Side-chain choices for a minibinder against an Rgg protein

A tyrosine juts from a helix at this site, between an aspartate and a pair of isoleucines. It belongs to the target, an HTH-type transcriptional regulator Rgg C-terminal domain-containing protein from Lactobacillaceae.

Target sequence: MLKNGSETIDVNWNHQADFLYIILSTALIMAFQGKIPELAQLIKQAGNSIHNEQYLYEKTELHFIKGLLDYLKGDRIVAKQSIKESIDVFQVLNSPKLVDLYNRRWQEFLNRQKIDNKKFR

Starting binder, 71 residues: MKTAAERLRERIEKRLPDFSEEERETIFRIFSENFANRPADDEMVERSLGFIQDATEFLDPALARARRARQ

Predicted complex (target, then binder):
């Protein structure tokens, strides 16, 4: 999250947070659009940028997005476990707004997949 | 008076004209949700939209060709 007027924060730290915000948002968009090669590349780039526990929220979001990729690739059991794990972490972090947001995102994703499957039949 | 949502939709349409309406609607929805939880200034929005275009053009040559043809 960007903080207005926070000039005492390490510039490299701020740029990394900005990068993670941009790339995770883009990856989620690619997952909803079903753009598997783009999504896989963005997940790799985000993962290479998250090295430690100081980005726990971003790491959790990335884990959720990895679950969406696994679902798109047909690994649905692994995907559902990753989604549950991610939402459980937000619950442990006492982040009820994020729990609600990512539960809704998961349901919207599944609904999108049901519609797409009907189109291919 | 334009709402924040209307301004965001206009920015997406202006910045990503080569995307389909369905693609732009997905972008609008995700950004609207994200900004409700993590406010972003105008610079961050523009960087995000630019990054989306760059990432998509790298892996979708047809979109890159459409963009160049419109110059």
């Amino acid at each position: 999250m960007l903080k207005n007027g926070s000039e005492t924060i390490d510039v490299n730290w701020n740029h990394q947070a900005d990068f993670l915000y941009i790339i995770l948002s883009t990856a989620l968009i690619m997952a909803f659009q079903g753009k598997i090669p783009e999504l896989a590349q963005l997940i790799k780039q985000a993962g290479n940028s998250i090295h430690n526990e100081q980005y726990l929220y971003e790491k959790t979001e990335l884990h959720f997005i990895k679950g969406l990729l696994d679902y798109l690739k047909g690994d649905r059991i692994v995907a559902k476990q990753s989604i549950k794990e991610s939402i459980d972490v937000f619950q442990v972090l006492n982040s009820p707004k994020l729990v609600d947001l990512y539960n809704r995102r998961w349901q919207e994703f599944l609904n999108r997949q049901k519609i797409d499957n009907k189109k291919f039949r | 008076m334009k709402t924040a949502a209307e301004r965001l939709r206009e920015r997406i349409e202006k910045r990503l004209p080569d995307f389909s309406e369905e693609e732009r609607e997905t972008i609008f929805r995700i950004f609207s949700e994200n900004f409700a939880n993590r406010p972003a200034d105008d610079e961050m929005v523009e960087r995000s939209l630019g990054f989306i275009q760059d990432a998509t053009e790298f892996l979708d040559p047809a979109l890159a060709r459409a963009r160049r043809a419109r110059q």

All structures and outcomes here come from computation, with nothing measured in an assay. Each round edits the binder and is compared with the baseline, the best design so far, which changes only where stated.

1. Q: Binder Asn34, on helix 2, hydrogen-bonds to target Ser25 and Arg105. With arginine in its place, would the complex be more or less stable? A: Far less stable, by prediction. No reliable pose emerges; a long cation may fit poorly beside target Arg105.

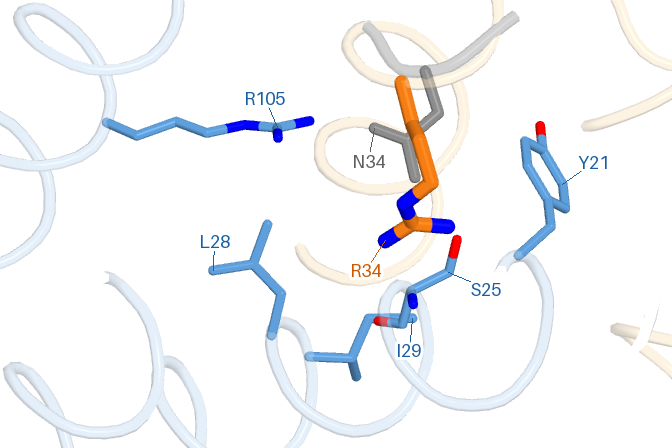
Arginine in place of Asn34, overlaid on the baseline pose near target Ser25 and Arg105, with the old side chain gray, the new one orange and target residues blue. The close-ups each come from a single predicted structure, whose polar contacts are dashed; the text goes by what most predictions agree on, which may be fewer bonds.

2. Q: Binder Pro39 sits in a loop without lasting target contact. Is the interaction likely to be reinforced by phenylalanine in its place? A: No, likely undermined severely. The binder's placement becomes uncertain, perhaps because the loop needs proline's rigidity.

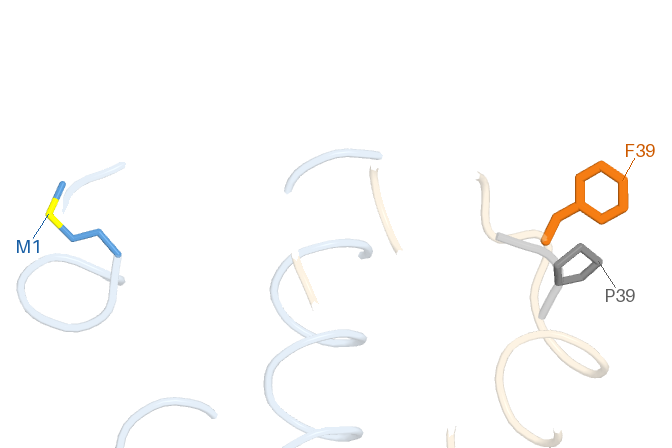
Phenylalanine in place of Pro39, with target Met1.

3. Q: Binder Glu33, on helix 2, touches target Leu101 and forms salt bridges with Arg104 and Arg105, near the like-charged Glu108. Is tyrosine in its place a gain-of-affinity edit? A: No, predicted affinity falls sharply. There is no dependable pose, plausibly because a neutral ring cannot replace the salt bridges.

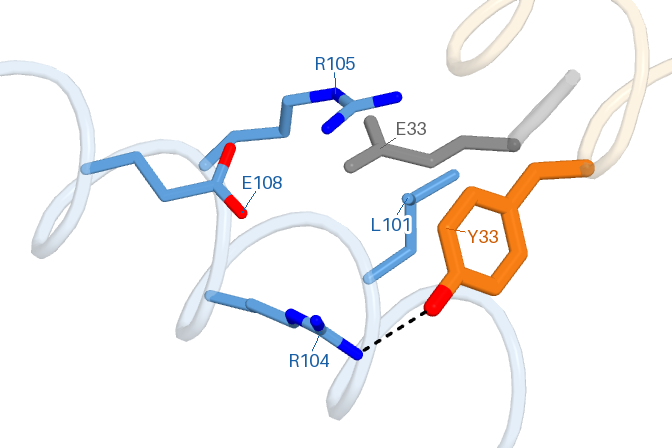
Tyrosine in place of Glu33, with target Leu101, Arg104, Arg105 and Glu108.

4. Q: Binder Leu59, on helix 3, rests against target Pro37 and Glu38. How does phenylalanine in its place affect the bound state? A: The modelled bound state is greatly stabilised. The ring keeps both contacts and reaches target Gln41, which seemingly outweighs a lost hydrogen bond between binder Asn34 and target Ser25. Phe59 joins the baseline.

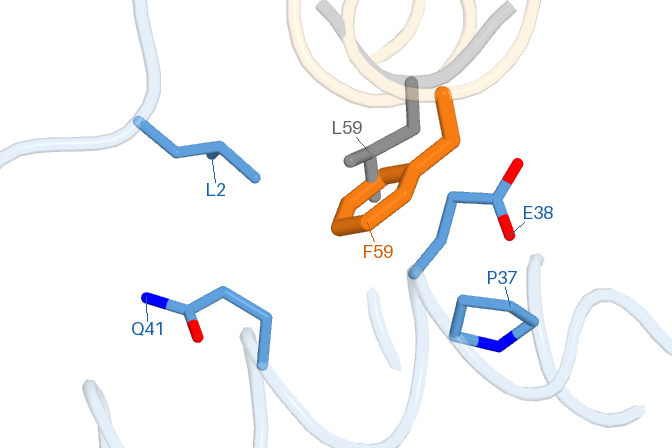
Phenylalanine in place of Leu59, with target Pro37, Glu38 and Gln41.

5. Q: Binder Arg29, on helix 2, grazes target Glu108. Is phenylalanine in its place a gain or a loss for binding? A: A predicted wash. The ring lies against target Phe32 and Glu108, but binder Glu22 loses its salt bridge to target Arg112, possibly cancelling the benefit.

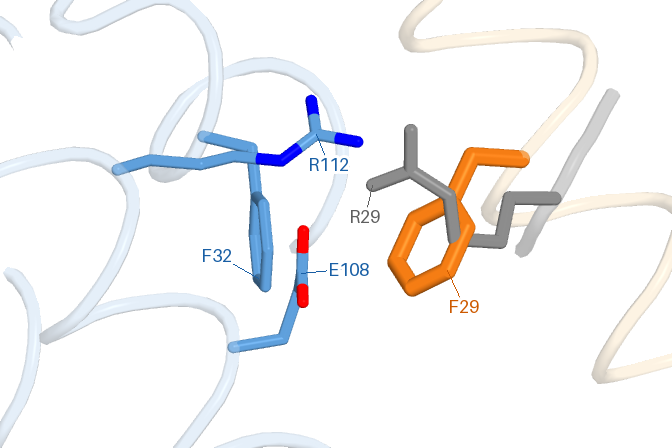
Phenylalanine in place of Arg29, with target Phe32, Glu108 and Arg112.

6. Q: Binder Phe35, on helix 2, brushes target Tyr21. On helix 3, Met44 contacts target Asp18, Tyr21 and Ile22, while Phe51 covers target Ile22, Ile23, Thr26 and Leu42. With aspartate in place of Phe35 and arginines in place of Met44 and Phe51, would the complex be more or less stable? A: Far less stable, as computed. No convincing pose remains. Charges probably suit this largely nonpolar surface badly, though no single edit can be blamed.

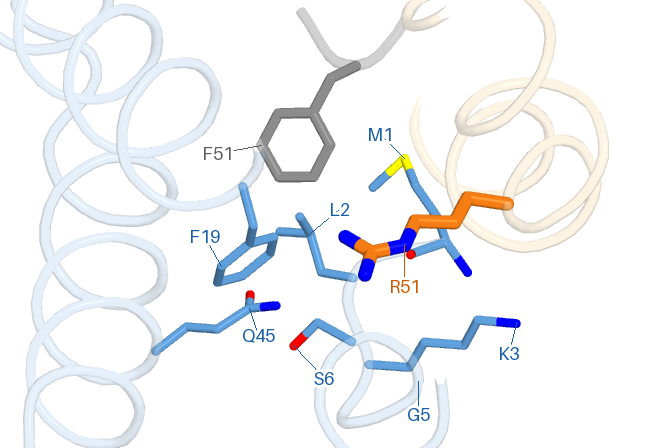
Arginine in place of Phe51, overlaid on the baseline pose, with target Met1, Leu2, Phe19 and Gln45.

7. Q: Binder Phe58, on helix 3, has no consistent target partner. Is the interaction likely to be reinforced by lysine in its place? A: Yes, reinforcement is predicted. Lysine lies along target Gln41 and hydrogen-bonds to it, suggesting that a flexible donor suits this amide. Lys58 joins the baseline.

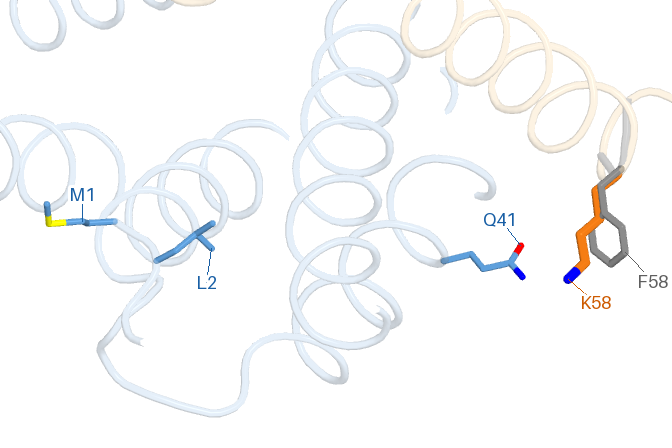
Lysine in place of Phe58, with target Met1, Leu2 and Gln41.

8. Q: Binder Arg38, in the loop, leans on target Tyr21. Does lysine in its place raise affinity? A: No, predicted affinity is essentially unchanged. Lysine only skims the ring, so close packing here may matter little.

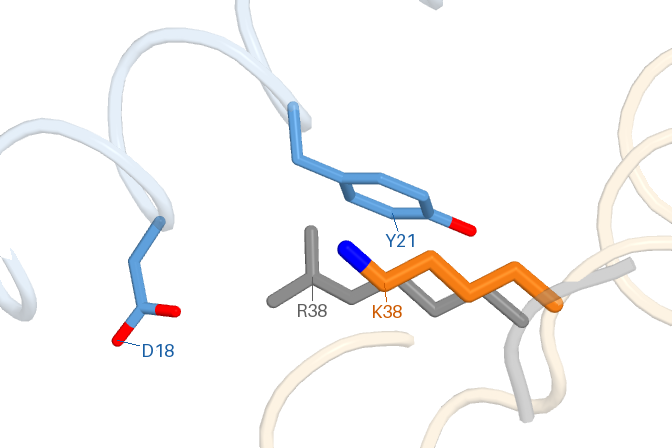
Lysine in place of Arg38, with target Asp18 and Tyr21.

9. Q: Binder Thr26, on helix 2, meets target Phe32 and Gln33. What does tyrosine in its place do to the bound state? A: The modelled bound state is greatly destabilised. No trustworthy pose results, perhaps because the ring is too bulky for threonine's space.

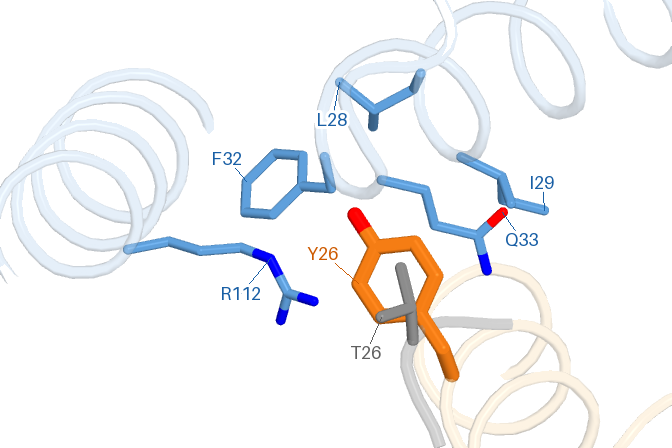
Tyrosine in place of binder Thr26, with target Phe32, Gln33 and Arg112.

10. Q: Binder Ser48, on helix 3, lightly touches target Ile22 and Thr26. Would you call arginine in its place a gain or a loss? A: A large predicted loss. Arginine reaches target Tyr21 and Ile22, but binder Met44 leaves that tyrosine and binder Arg47 loses its salt bridge to target Asp18. The longer side chain apparently crowds its neighbours.

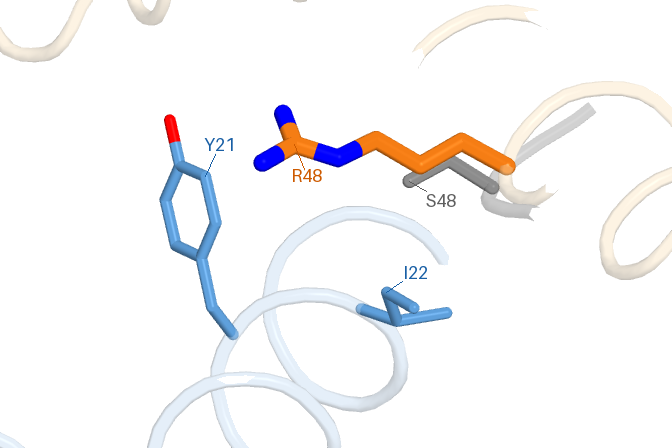
Arginine in place of Ser48, with target Tyr21 and Ile22.

11. Q: Binder Thr56, on helix 3, contacts target Lys35. With glutamate in its place, would the complex be more or less stable? A: Less stable, by prediction. A salt bridge to that lysine forms, but binder Asp60 and Arg67 approach like charges on target Glu38 and Lys35, respectively. Binder Lys58 also loses packing against target Gln41, and binder Phe59 against target Pro37. These costs probably exceed the gain.

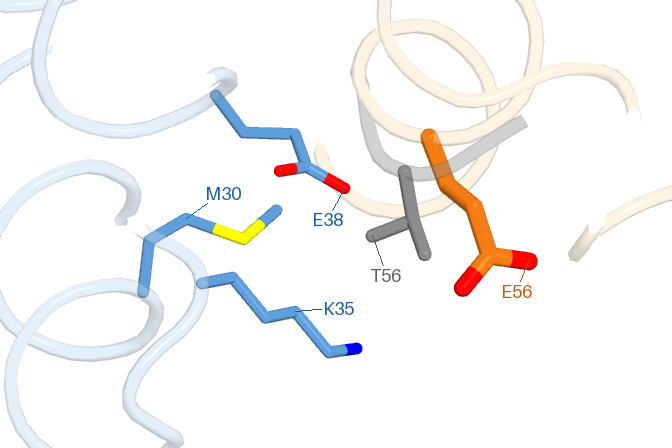
Glutamate in place of Thr56, with target Met30, Lys35 and Glu38.

12. Q: Binder Met44 and Phe51 cover the patch around target Ile22, while binder Phe59 touches target Pro37, Glu38 and Gln41. Is the interaction likely to be reinforced by arginine in place of Met44, isoleucine in place of Phe51 and tyrosine in place of Phe59? A: No, it is expected to be badly undermined. Arg44 pairs with target Asp18 as binder Arg47 loses that bridge. Ile51 misses target Leu42, and Tyr59 misses target Gln41. Lost packing may outweigh contacts gained elsewhere, but the edits cannot be separated.

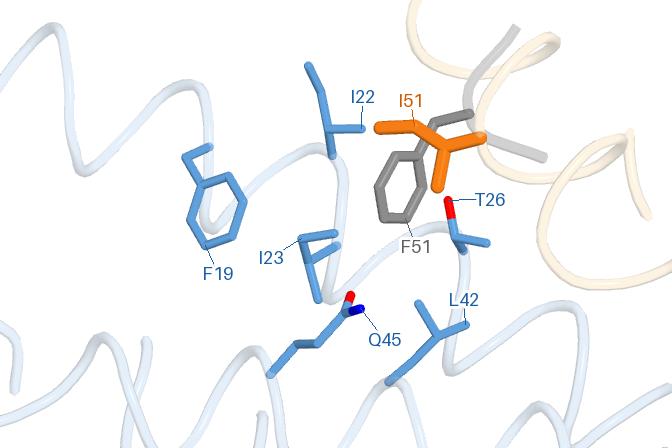
Isoleucine in place of Phe51, with target Ile22, Ile23, Thr26 and Leu42.

13. Q: Binder Met44 lies across target Asp18, Tyr21 and Ile22. Is glutamate in its place a gain-of-affinity edit? A: No, computed affinity drops steeply. Glutamate gives up that packing and sits near target Asp18, while binder Arg47 leaves target Ile22. Repulsion and lost nonpolar contact probably both contribute.

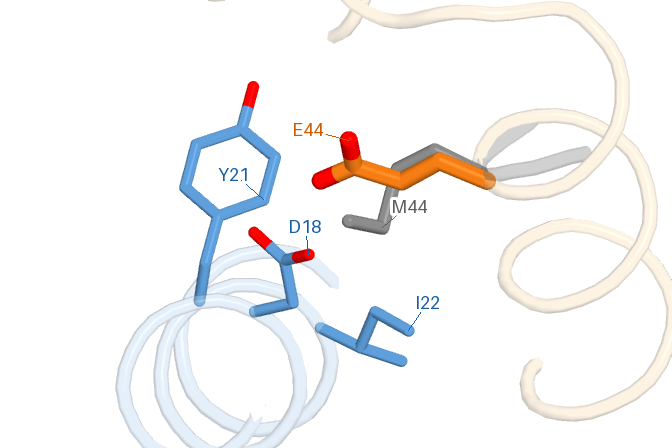
Glutamate in place of Met44, with target Asp18, Tyr21 and Ile22.

14. Q: On binder helix 2, Arg29 now lacks a regular partner, Phe31 contacts target Ile29, and Asn37 grazes target Leu101. How would you characterise the impact of phenylalanine in place of Arg29, with leucines in place of Phe31 and Asn37? A: The modelled bound state is stabilised. Phe29 meets target Phe32 and Glu108, and the leucines keep their predecessors' contacts. Binder Asn34 regains its hydrogen bond to target Ser25, binder Phe35 settles against target Tyr21, and binder Glu33 no longer lies close to target Glu108. The helix may seat better overall, but no single edit earns the credit; Phe29 alone makes little difference in round 5. All three join the baseline.

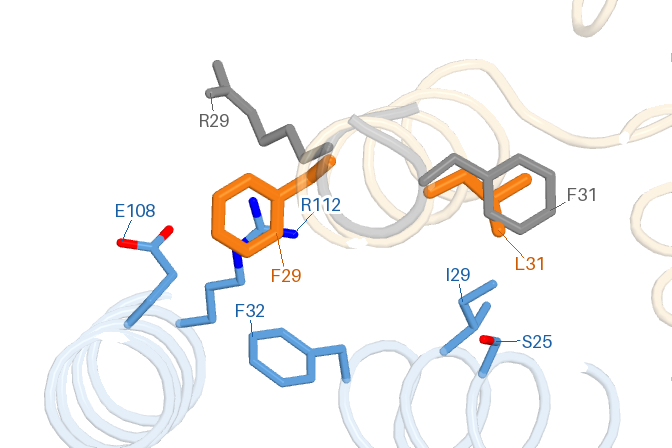
Phenylalanine in place of Arg29 and leucine in place of Phe31, with target Ile29, Phe32 and Glu108.

15. Q: Binder Ala55, on helix 3, just reaches target Thr26, Met30 and Glu38. Is phenylalanine in its place a gain or a loss, in your view? A: Seemingly neither, by prediction. The ring presses against target Glu38, Gln41 and Leu42, but binder Lys58 loses its packing with that glutamine, perhaps an even trade.

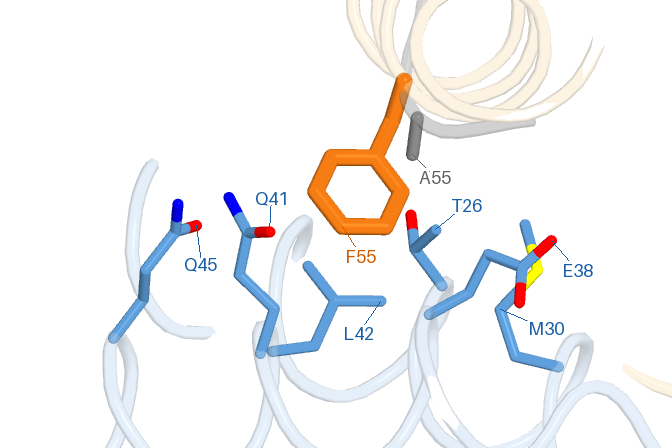
Phenylalanine in place of Ala55, with target Glu38, Gln41 and Leu42.

16. Q: Binder Ile27, on helix 2, rests on target Ile29. With tyrosine in its place, would the complex be more or less stable? A: Less stable, as modelled. Tyrosine keeps the contact, but binder Thr26 parts from target Phe32, suggesting that the extra bulk disturbs nearby packing.

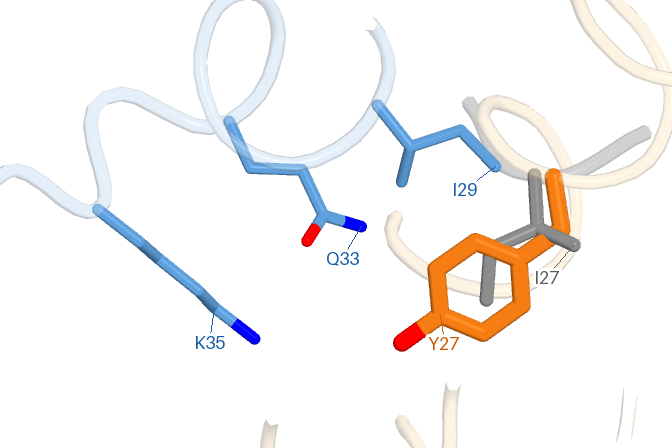
Tyrosine in place of Ile27, with target Ile29, Gln33 and Lys35.

17. Q: In the binder, Asn34 hydrogen-bonds to target Ser25 and Arg105, Arg47 on helix 3 pairs with target Asp18 and touches Ile22, and Phe59 meets target Pro37, Glu38 and Gln41. Would leucine, asparagine and lysine in their respective places reinforce the interaction? A: No, it is predicted to be severely undermined. Leu34 trades the hydrogen bonds for contact with target Tyr21, Asn47 merely brushes target Ile22, and Lys59 keeps only target Glu38. Any of these losses could contribute.

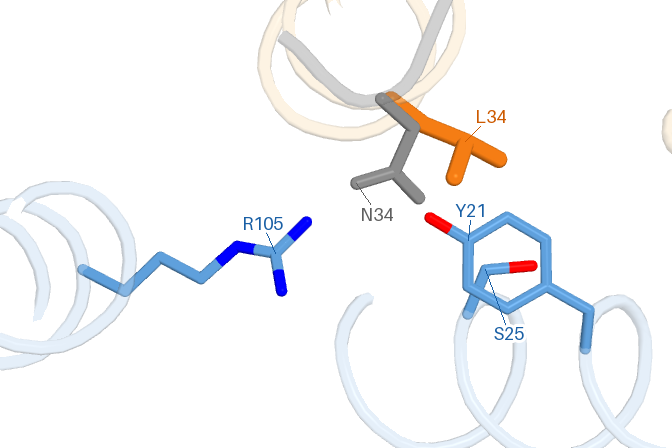
Leucine in place of Asn34, with target Tyr21, Ser25 and Arg105.

The best design is the baseline from round 14, predicted to bind far better than the start. It carries the edits Phe29, Leu31, Leu37, Lys58 and Phe59.

Final sequence: MKTAAERLRERIEKRLPDFSEEERETIFFILSENFALRPADDEMVERSLGFIQDATEKFDPALARARRARQ

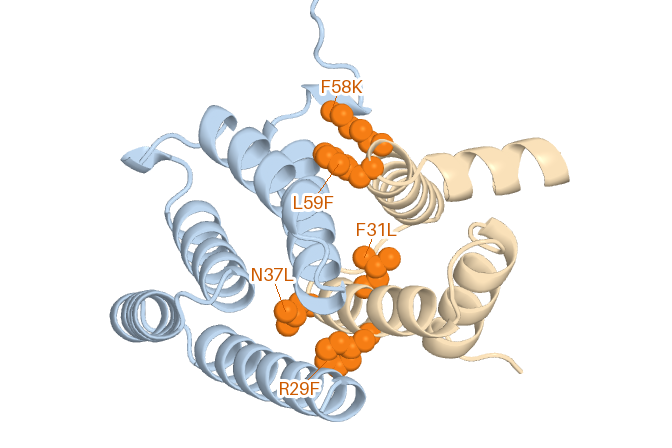
The final complex, with the target pale blue, the binder pale orange and side chains that differ from the start as orange spheres.

On binder helix 3, the predictions favor nonpolar Met44 and Phe51 over the patch around target Ile22, with Arg47 pairing with target Asp18. Farther along, they favor phenylalanine at 59 and a lysine donor at 58, both reaching target Gln41.

On binder helix 2, they favor an acid at 33 for target Arg104 and Arg105, and a compact amide at 34 for target Ser25 and Arg105. Aliphatic side chains at binder positions 27, 30 and 31 surround target Ile29, although the benefit of binder Phe29, Leu31 and Leu37 is seen only as a set.

The predictions discourage bulky replacements at binder positions 26, 27 and 48, glutamate at 44 or 56, and phenylalanine in place of the loop's Pro39. They tend to reward a new contact when the packing beside it survives.